# Reshaping an antibody Fv against an Oceanospirillales cation transporter

The surface that this antibody covered consisted of a short helix near the start of the target chain, together with neighbouring strands and loops. It mixed small hydrophobic patches with acidic side chains and exposed backbone. The target was a cation transporter from Oceanospirillales, or possibly a single domain of it.

Target sequence: MNRLEISALEAMTHIDKVTVHSLERMIYQVTLQLDGTTVMLTDAQGKPARFNHTDQIRELLHNARIEKAVMLLPTTFDEMIGRPALTEKTNCEILLGWK

Starting Fv: VH: QVQLVQSGAEVKKPGSSVKVSCKASGGSFNYLLISWVRQAPGQGLEYLGWIDTRDGNTKYNEKFKGRVTITADKSTSTAYMELSSLRSEDTAVYYCARSLYLRETGKILNFYWGQGTMVTVSS VL: DVVMTQSPLSLPVTLGQPASISCRSSQSLLHSDGDNLLYWFQQRPGQSPRRLIYKGSNRSSGVPDRFSGSGSGTDFTLKISRVEAEDVGVYYCMQFLNYTFTFGQGTKLEIK

Modelled complex:
Amino acid sequence: MNRLEISALEAMTHIDKVTVHSLERMIYQVTLQLDGTTVMLTDAQGKPARFNHTDQIRELLHNARIEKAVMLLPTTFDEMIGRPALTEKTNCEILLGWK
Amino acid sequence: QVQLVQSGAEVKKPGSSVKVSCKASGGSFNYLLISWVRQAPGQGLEYLGWIDTRDGNTKYNEKFKGRVTITADKSTSTAYMELSSLRSEDTAVYYCARSLYLRETGKILNFYWGQGTMVTVSS
Amino acid sequence: DVVMTQSPLSLPVTLGQPASISCRSSQSLLHSDGDNLLYWFQQRPGQSPRRLIYKGSNRSSGVPDRFSGSGSGTDFTLKISRVEAEDVGVYYCMQFLNYTFTFGQGTKLEIK
Repeated sequence: MNRLEISALEAMTHIDKVTVHSLERMIYQVTLQLDGTTVMLTDAQGKPARFNHTDQIRELLHNARIEKAVMLLPTTFDEMIGRPALTEKTNCEILLGWK
Repeated sequence: QVQLVQSGAEVKKPGSSVKVSCKASGGSFNYLLISWVRQAPGQGLEYLGWIDTRDGNTKYNEKFKGRVTITADKSTSTAYMELSSLRSEDTAVYYCARSLYLRETGKILNFYWGQGTMVTVSS
Repeated sequence: DVVMTQSPLSLPVTLGQPASISCRSSQSLLHSDGDNLLYWFQQRPGQSPRRLIYKGSNRSSGVPDRFSGSGSGTDFTLKISRVEAEDVGVYYCMQFLNYTFTFGQGTKLEIK
């Protein structure tokens, strides 16, 4: 997995895609697509950076043009009212509208 | 915005050295690969070498090894290329270029060029 | 050493007609993750080069859609579907494999 420390973001002018991975309630990680390459945002120790609100992520990226931003939710459809149980795990993708 | 601004044109005599600067502004100087490429009049692009701004590691084109030295100064966000023992055939426009460098996979991203520096070597 | 060979080196084209430039490398440019480490640059007269295509086939931001890249491994092609007057210049392919940059010789595109 390609990795990019958060401090390198100040060199960014254009980001193809931001994906916010919702791991659990108020825990997010971020991948970016840069020149078609997907990178995981990391802290200074090289571990995946963790965020507890999407506004933190938006502020980090405010200087770059973002072509597409989405949130990936873990899909446990058995927990949704009125939905049939799924035989396969799926992810839900939500547009964030960051432009 | 990240910009690369190079030092001005230079006229040099054979046997001397030239040092061209390349200042990166508008962003972090870390995590960059600063590359140097030259172009003699009417000719193509020729790679000279690069420096990884994170740790100062360099790599040079073997054709120029021993004559070219590339350095970087983090405090001024400036990279330098010095070419020694100049000859008339070293007359060229010298470009710096920057990219983000993903050291773990060896990939470069977001490749941008400076404006170029004309170096003329004449007796 | 990776050798990059372009053809043709001179390409006169009638306005509005297609143009095609070939680039061949002496080694595969395919990275283990499936990316081709091959880039195309355009240099207009009197200007610095600018990137047109990255990873063999992806257009850089702001590059018109009449430009397209294709190919994989050792053989790559840059196409211009309809040449315009502003496309005059020299086109270079470039590789970054084994931590060195190598450029093709350049292809000079002219309006005939």

All structures and shifts in binding described here came from computation, and none was measured. Residues are numbered sequentially along each chain, without an antibody numbering scheme. Antibody residues are marked VH or VL, and unmarked residues belong to the target.

In the starting model, VH Y31 lay against E5 and A8, and VH R98 hydrogen-bonded to the backbone of A11. Further along CDR-H3, the antibody reached N2, L34, D35 and V39. VL R51 formed a salt bridge with D35, while VL K55 hydrogen-bonded to the stretch from D35 to T37. Each variant was built on the best design so far, called the working design, and compared with it.

## VL Y54I

The framework residue VL Y54 rested against D35. When isoleucine was introduced, binding was predicted to weaken.

The variant could not be placed reliably on the target, so its contacts were unknown. The flat ring may have supported D35 beside its salt bridge in a way this interface depended on.

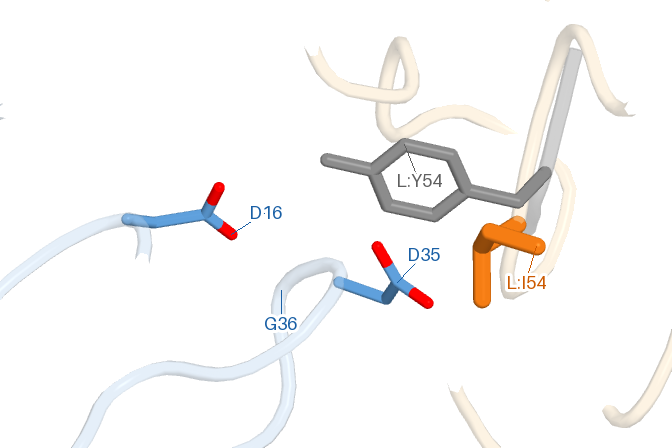
VL Y54I beside D16, D35 and G36, with the old side chain in gray, the new one in orange and target residues in blue. Here and below, any dashes link polar atoms that lie close in one sampled model; some don't hold up in repeat predictions, and the text doesn't count them.

## VH K107A+N110K

In CDR-H3, VH K107 grazed N2 and T37, and VH N110 hydrogen-bonded to D35 through its backbone. Computed against the working design, the pair of changes was negative for binding.

No dependable structure emerged, and neither change could be blamed alone. Alanine removed reach at one position, while lysine added a charge at the other that may have been costly to bury.

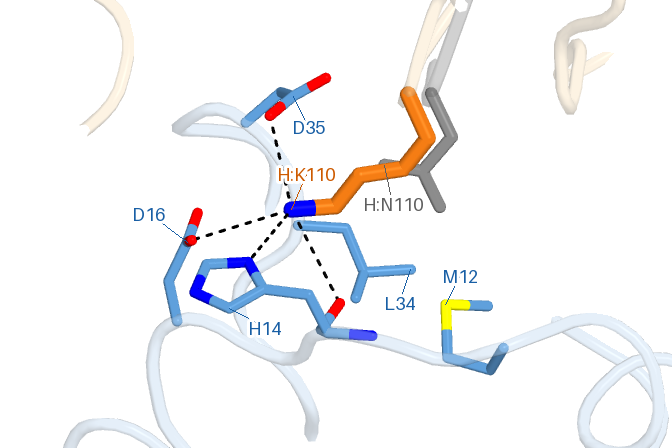
VH N110K with M12, H14, D16, L34 and D35.

## VH S28I

VH S28, in CDR-H1, made glancing contact with S7, E10 and A11 on the helix. With isoleucine there, the modelled bond with the target was weaker than in the working design.

The binding geometry was uncertain. A bulky hydrocarbon with no hydroxyl was plausibly a poor neighbour for the polar S7 and charged E10.

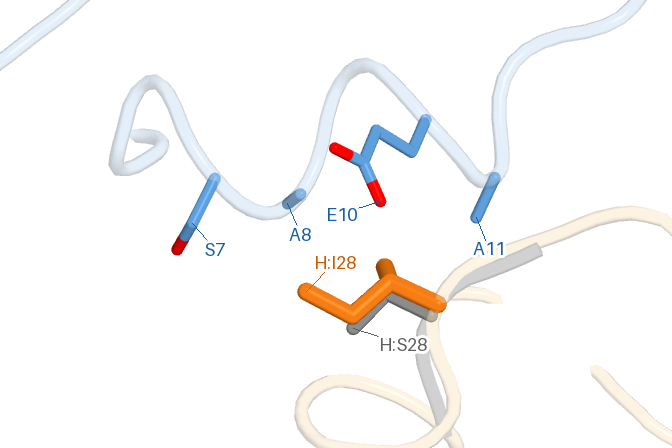
VH S28I with S7, A8, E10 and A11.

## VH S28T

The same serine, at the fringe of the helix, was next changed to threonine. Set against the working design, this variant's predicted binding was judged about equivalent.

Threonine settled against S7 and A8. It branches like isoleucine but is smaller and keeps a hydroxyl, which may explain why it was tolerated. The closer contact brought no clear benefit, so serine stayed.

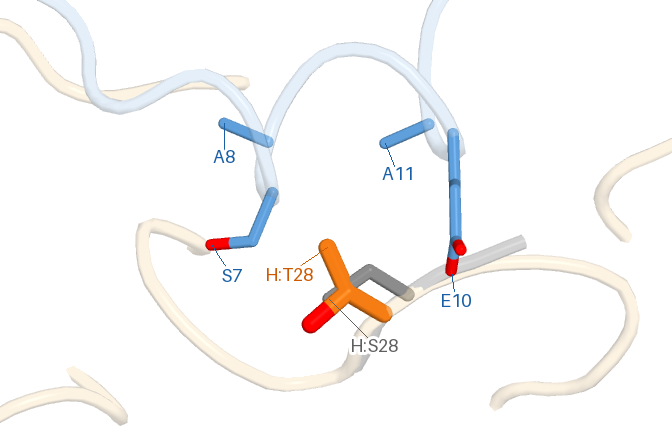
VH S28T with S7, A8, E10 and A11.

## VH L102F

VH L102, in CDR-H3, nestled against N2 and V39. With phenylalanine in its place, the predicted interaction lost strength against the working design.

The model offered no trustworthy arrangement to inspect. Both side chains are hydrophobic, so shape was the likelier problem: a rigid ring may not have fitted where leucine did.

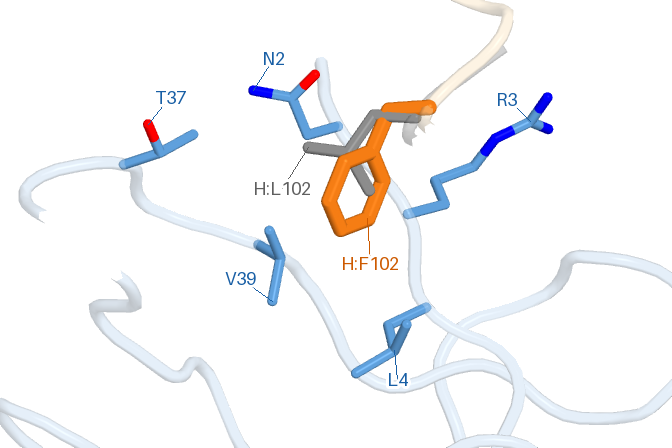
VH L102F with N2, R3, L4, T37 and V39.

## VH E104G

VH E104, also in CDR-H3, lay just within reach of R3. According to the model, changing it to glycine likely diminished binding.

The new contacts could not be established. Glycine removed a negative charge near an arginine and probably loosened the loop, and either effect could have mattered despite the light contact.

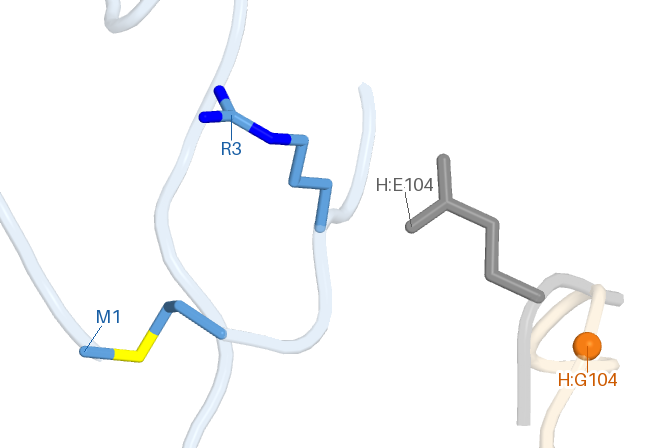
VH E104G with M1 and R3.

## VH G27D

VH G27, in CDR-H1, only brushed E10. With aspartate introduced, binding was predicted to stay about the same.

The new side chain leaned on A11. Any benefit may have been offset by placing an acid near E10, and the change was not kept.

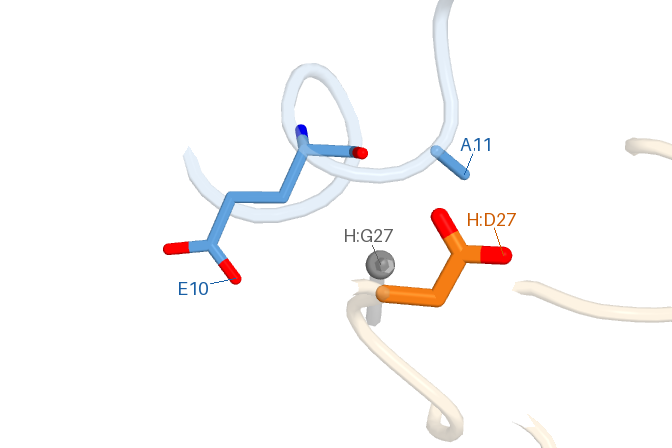
VH G27D with E10 and A11.

## VH K107S

VH K107, with its light touch on N2 and T37, was now changed alone, to serine. The computed comparison with the working design came out negative for binding.

The complex was too uncertain to read. A short side chain may have left this part of the target uncovered, although the lost charge could also have contributed.

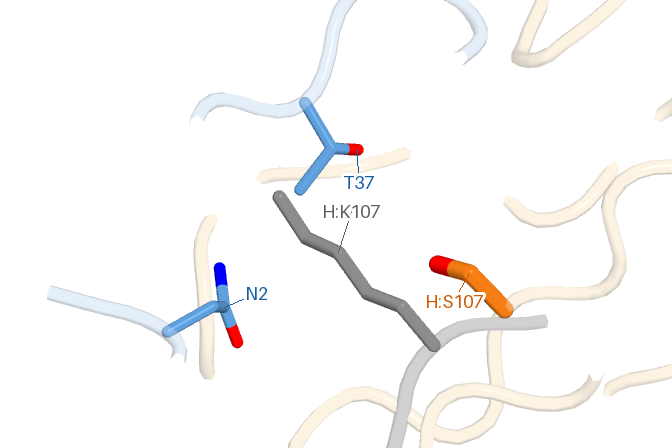
VH K107S with N2 and T37.

## VH L100Y+N110Q

Within CDR-H3, VH L100 skimmed A11 and M12, while VH N110 held D35 through a backbone hydrogen bond. In the variant with tyrosine and glutamine at these positions, the predicted bond with the target was stronger, and it became the working design.

VH Y100 lay across L4, A8 and M12. VH Q110 kept the bond to D35, pressed against M12, and hydrogen-bonded to the T13 side chain and the backbone of T13 and H14. Elsewhere, VH Y31 lost its packing against E5.

The ring probably covered the hydrophobic patch more fully, and glutamine's extra methylene may have brought its amide within reach of the target backbone. Because the changes arrived together, the credit could not be divided.

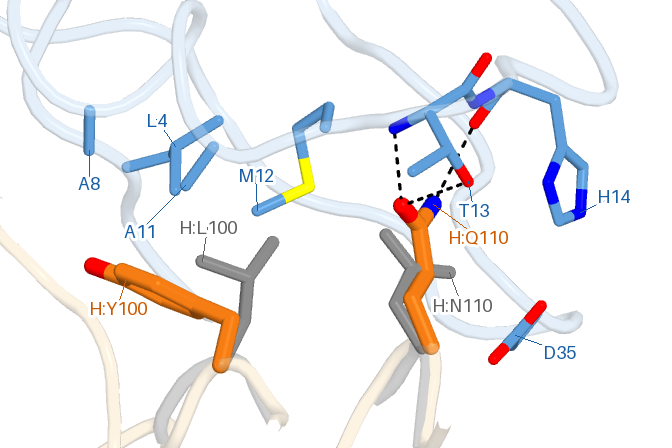
VH L100Y+N110Q with L4, A8, M12, T13, H14 and D35.

## VH S28N

In the new working design, VH S28 sat against E10. An asparagine variant was assessed, and its predicted binding was judged worse.

Asparagine made only faint contact with S7, E10 and A11, and VH Q110 lost its hydrogen bond to the T13 side chain. Taken with isoleucine and threonine, this suggested that a small hydroxyl side chain suited the position, and that polarity alone was insufficient.

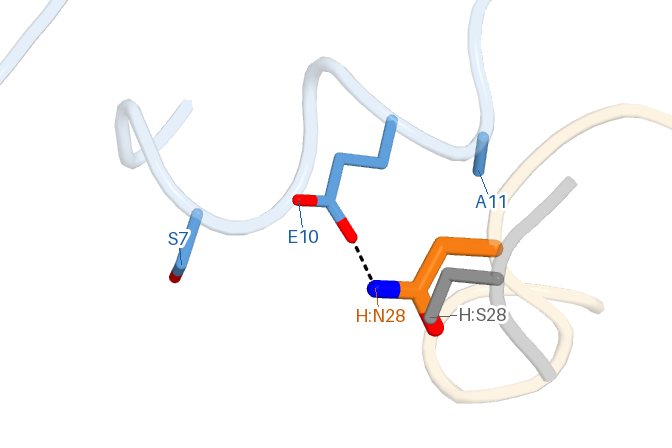
VH S28N with S7, E10 and A11.

## VH Q110P

VH Q110 linked M12, T13 and H14 on one side with D35 on the other. With proline there, the modelled interaction lost a great deal of strength against the working design.

No reliable placement was found. Proline has neither a side-chain amide nor a backbone NH, and it restricts the chain's shape, so it probably dismantled the hydrogen-bond network.

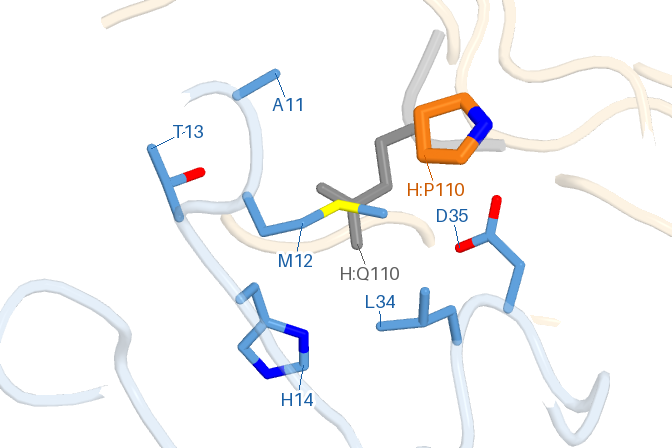
VH Q110P with M12, T13, H14, L34 and D35.

## VH K107Y

VH K107, still only grazing N2 and T37, was changed to tyrosine. The model indicated that this likely enhanced binding, and the change was carried forward.

Tyrosine rested on T37, although VH T105 lost its hydrogen bond to N2. A broad, rigid ring probably covered this surface better than flexible lysine. That reading also fitted the losses with serine and with the alanine-containing pair, and suggested that the positive charge was dispensable.

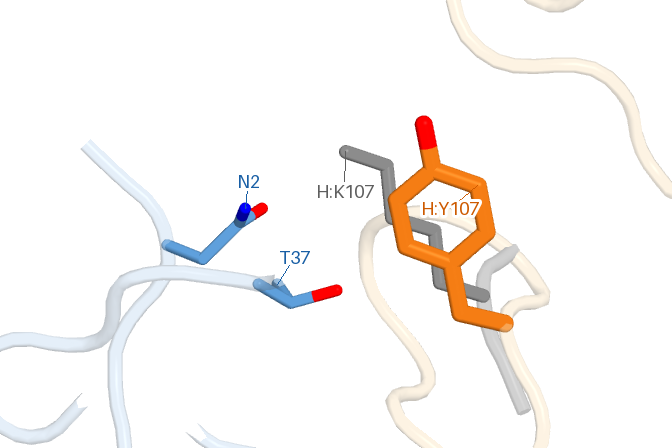
VH K107Y with N2 and T37.

## VL Y54I on the updated design

VL Y54 now lay against both D35 and G36. When isoleucine was introduced this time, binding was expected to remain about level, and tyrosine was retained.

Isoleucine still contacted D35. VH Q110 gained a hydrogen bond to D35, and VL S61 met H14. The same change had been unfavourable in the starting design, so the remodelled CDR-H3 may have made the interface less reliant on this ring. An early result need not hold once other positions have changed.

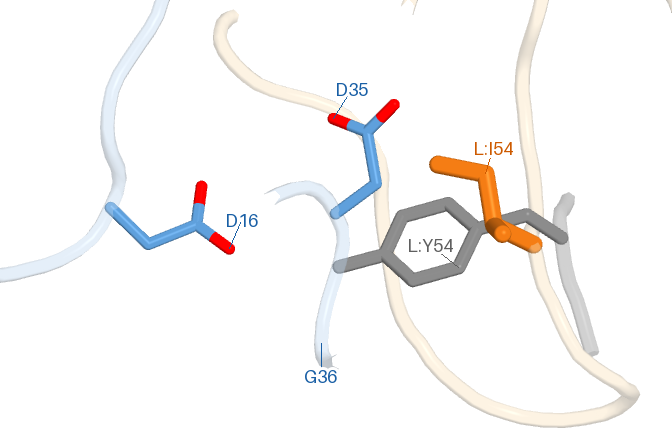
VL Y54I with D16, D35 and G36.

## VH I108L

VH I108, in CDR-H3, had no lasting contact with the target. Computed against the working design, leucine was positive for binding and was kept.

Leucine itself only brushed D35, while over in CDR-H1, VH Y31 gained a hydrogen bond to E5. So little direct contact hardly explained the gain. Moving the side-chain branch away from the backbone may have let the loop settle more comfortably.

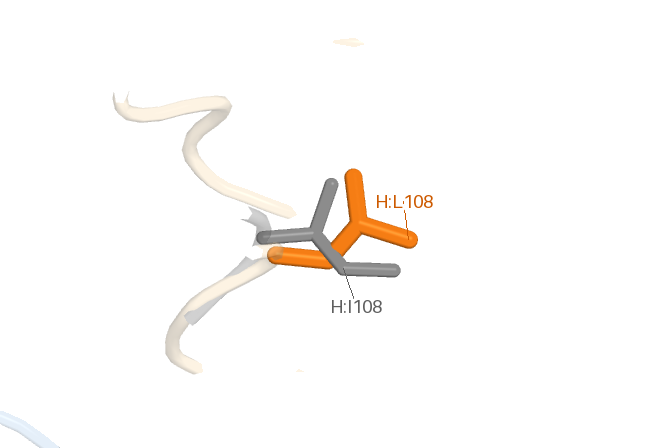
VH I108L, with no target residue near enough to be drawn.

## VL S60D

VL S60, in CDR-L2, did not consistently touch the target. When the aspartate variant was compared with the working design, its predicted binding was judged much the same.

Aspartate also made no stable contact. VH S28 gained a backbone-to-backbone hydrogen bond with E10, while VH Y31 lost its bond to E5. The added charge probably sat too far away to matter, and serine stayed.

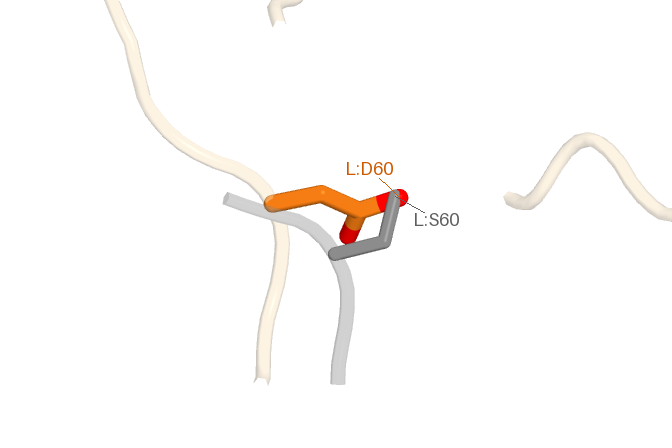
VL S60D, with no target residue within drawing range.

## VH Y101L

VH Y101 lay between the contacting residues VH Y100 and VH L102 but had no persistent contact of its own. With leucine there, the predicted interaction gained strength over the working design, and the change was adopted.

Leucine did not engage the target either, so the contacts left this result unexplained. An effect on the shape of CDR-H3 was one possibility.

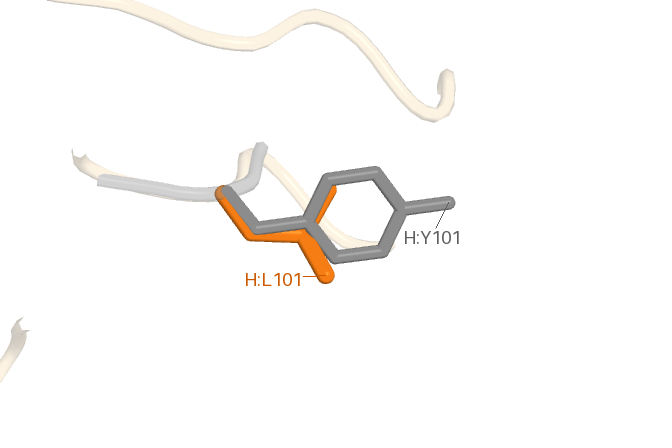
VH Y101L, with no target residue close enough to appear.

## The design with VH L100Y+Y101L+K107Y+I108L+N110Q

This combination was the best overall, with all its changes in CDR-H3. Its predicted binding was far better than that of the starting Fv, and its interface was modelled with confidence.

Final Fv: VH: QVQLVQSGAEVKKPGSSVKVSCKASGGSFNYLLISWVRQAPGQGLEYLGWIDTRDGNTKYNEKFKGRVTITADKSTSTAYMELSSLRSEDTAVYYCARSYLLRETGYLLQFYWGQGTMVTVSS VL: DVVMTQSPLSLPVTLGQPASISCRSSQSLLHSDGDNLLYWFQQRPGQSPRRLIYKGSNRSSGVPDRFSGSGSGTDFTLKISRVEAEDVGVYYCMQFLNYTFTFGQGTKLEIK

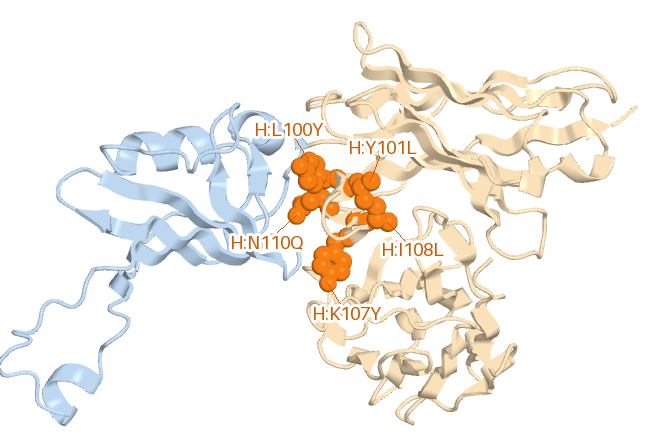
The whole final complex, with the target in pale blue, the antibody in pale orange and the side chains that differ from the start as orange spheres.

## What the predictions favoured against this target

At the centre, the predictions favoured an aromatic ring at VH 100 over L4, A8 and M12, paired with a long, neutral amide at VH 110 linking T13 and H14 to D35. VL R51 supplied a positive partner for D35, with VL Y54 alongside and VL K55 bonding to G36 and T37. Tyrosine at VH 107 and leucine at VH 102 were preferred near T37 and N2, although the VH Y107 contact did not persist in the final model. VH L109 covered L34.

Along the helix, the favoured design used hydrogen-bonding side chains: VH S28 and VH N30 for E10, VH Y31 for S7, VH R98 for the A11 backbone and, just beyond, VH Y112 for T13. Leucines at VH 101 and VH 108 were also favoured, probably through indirect effects on the loop.

The predictions argued most strongly against proline at VH 110. They also disfavoured a short side chain at VH 107, phenylalanine at VH 102, glycine at VH 104, and trading the small hydroxyl side chain at VH 28 for isoleucine or asparagine.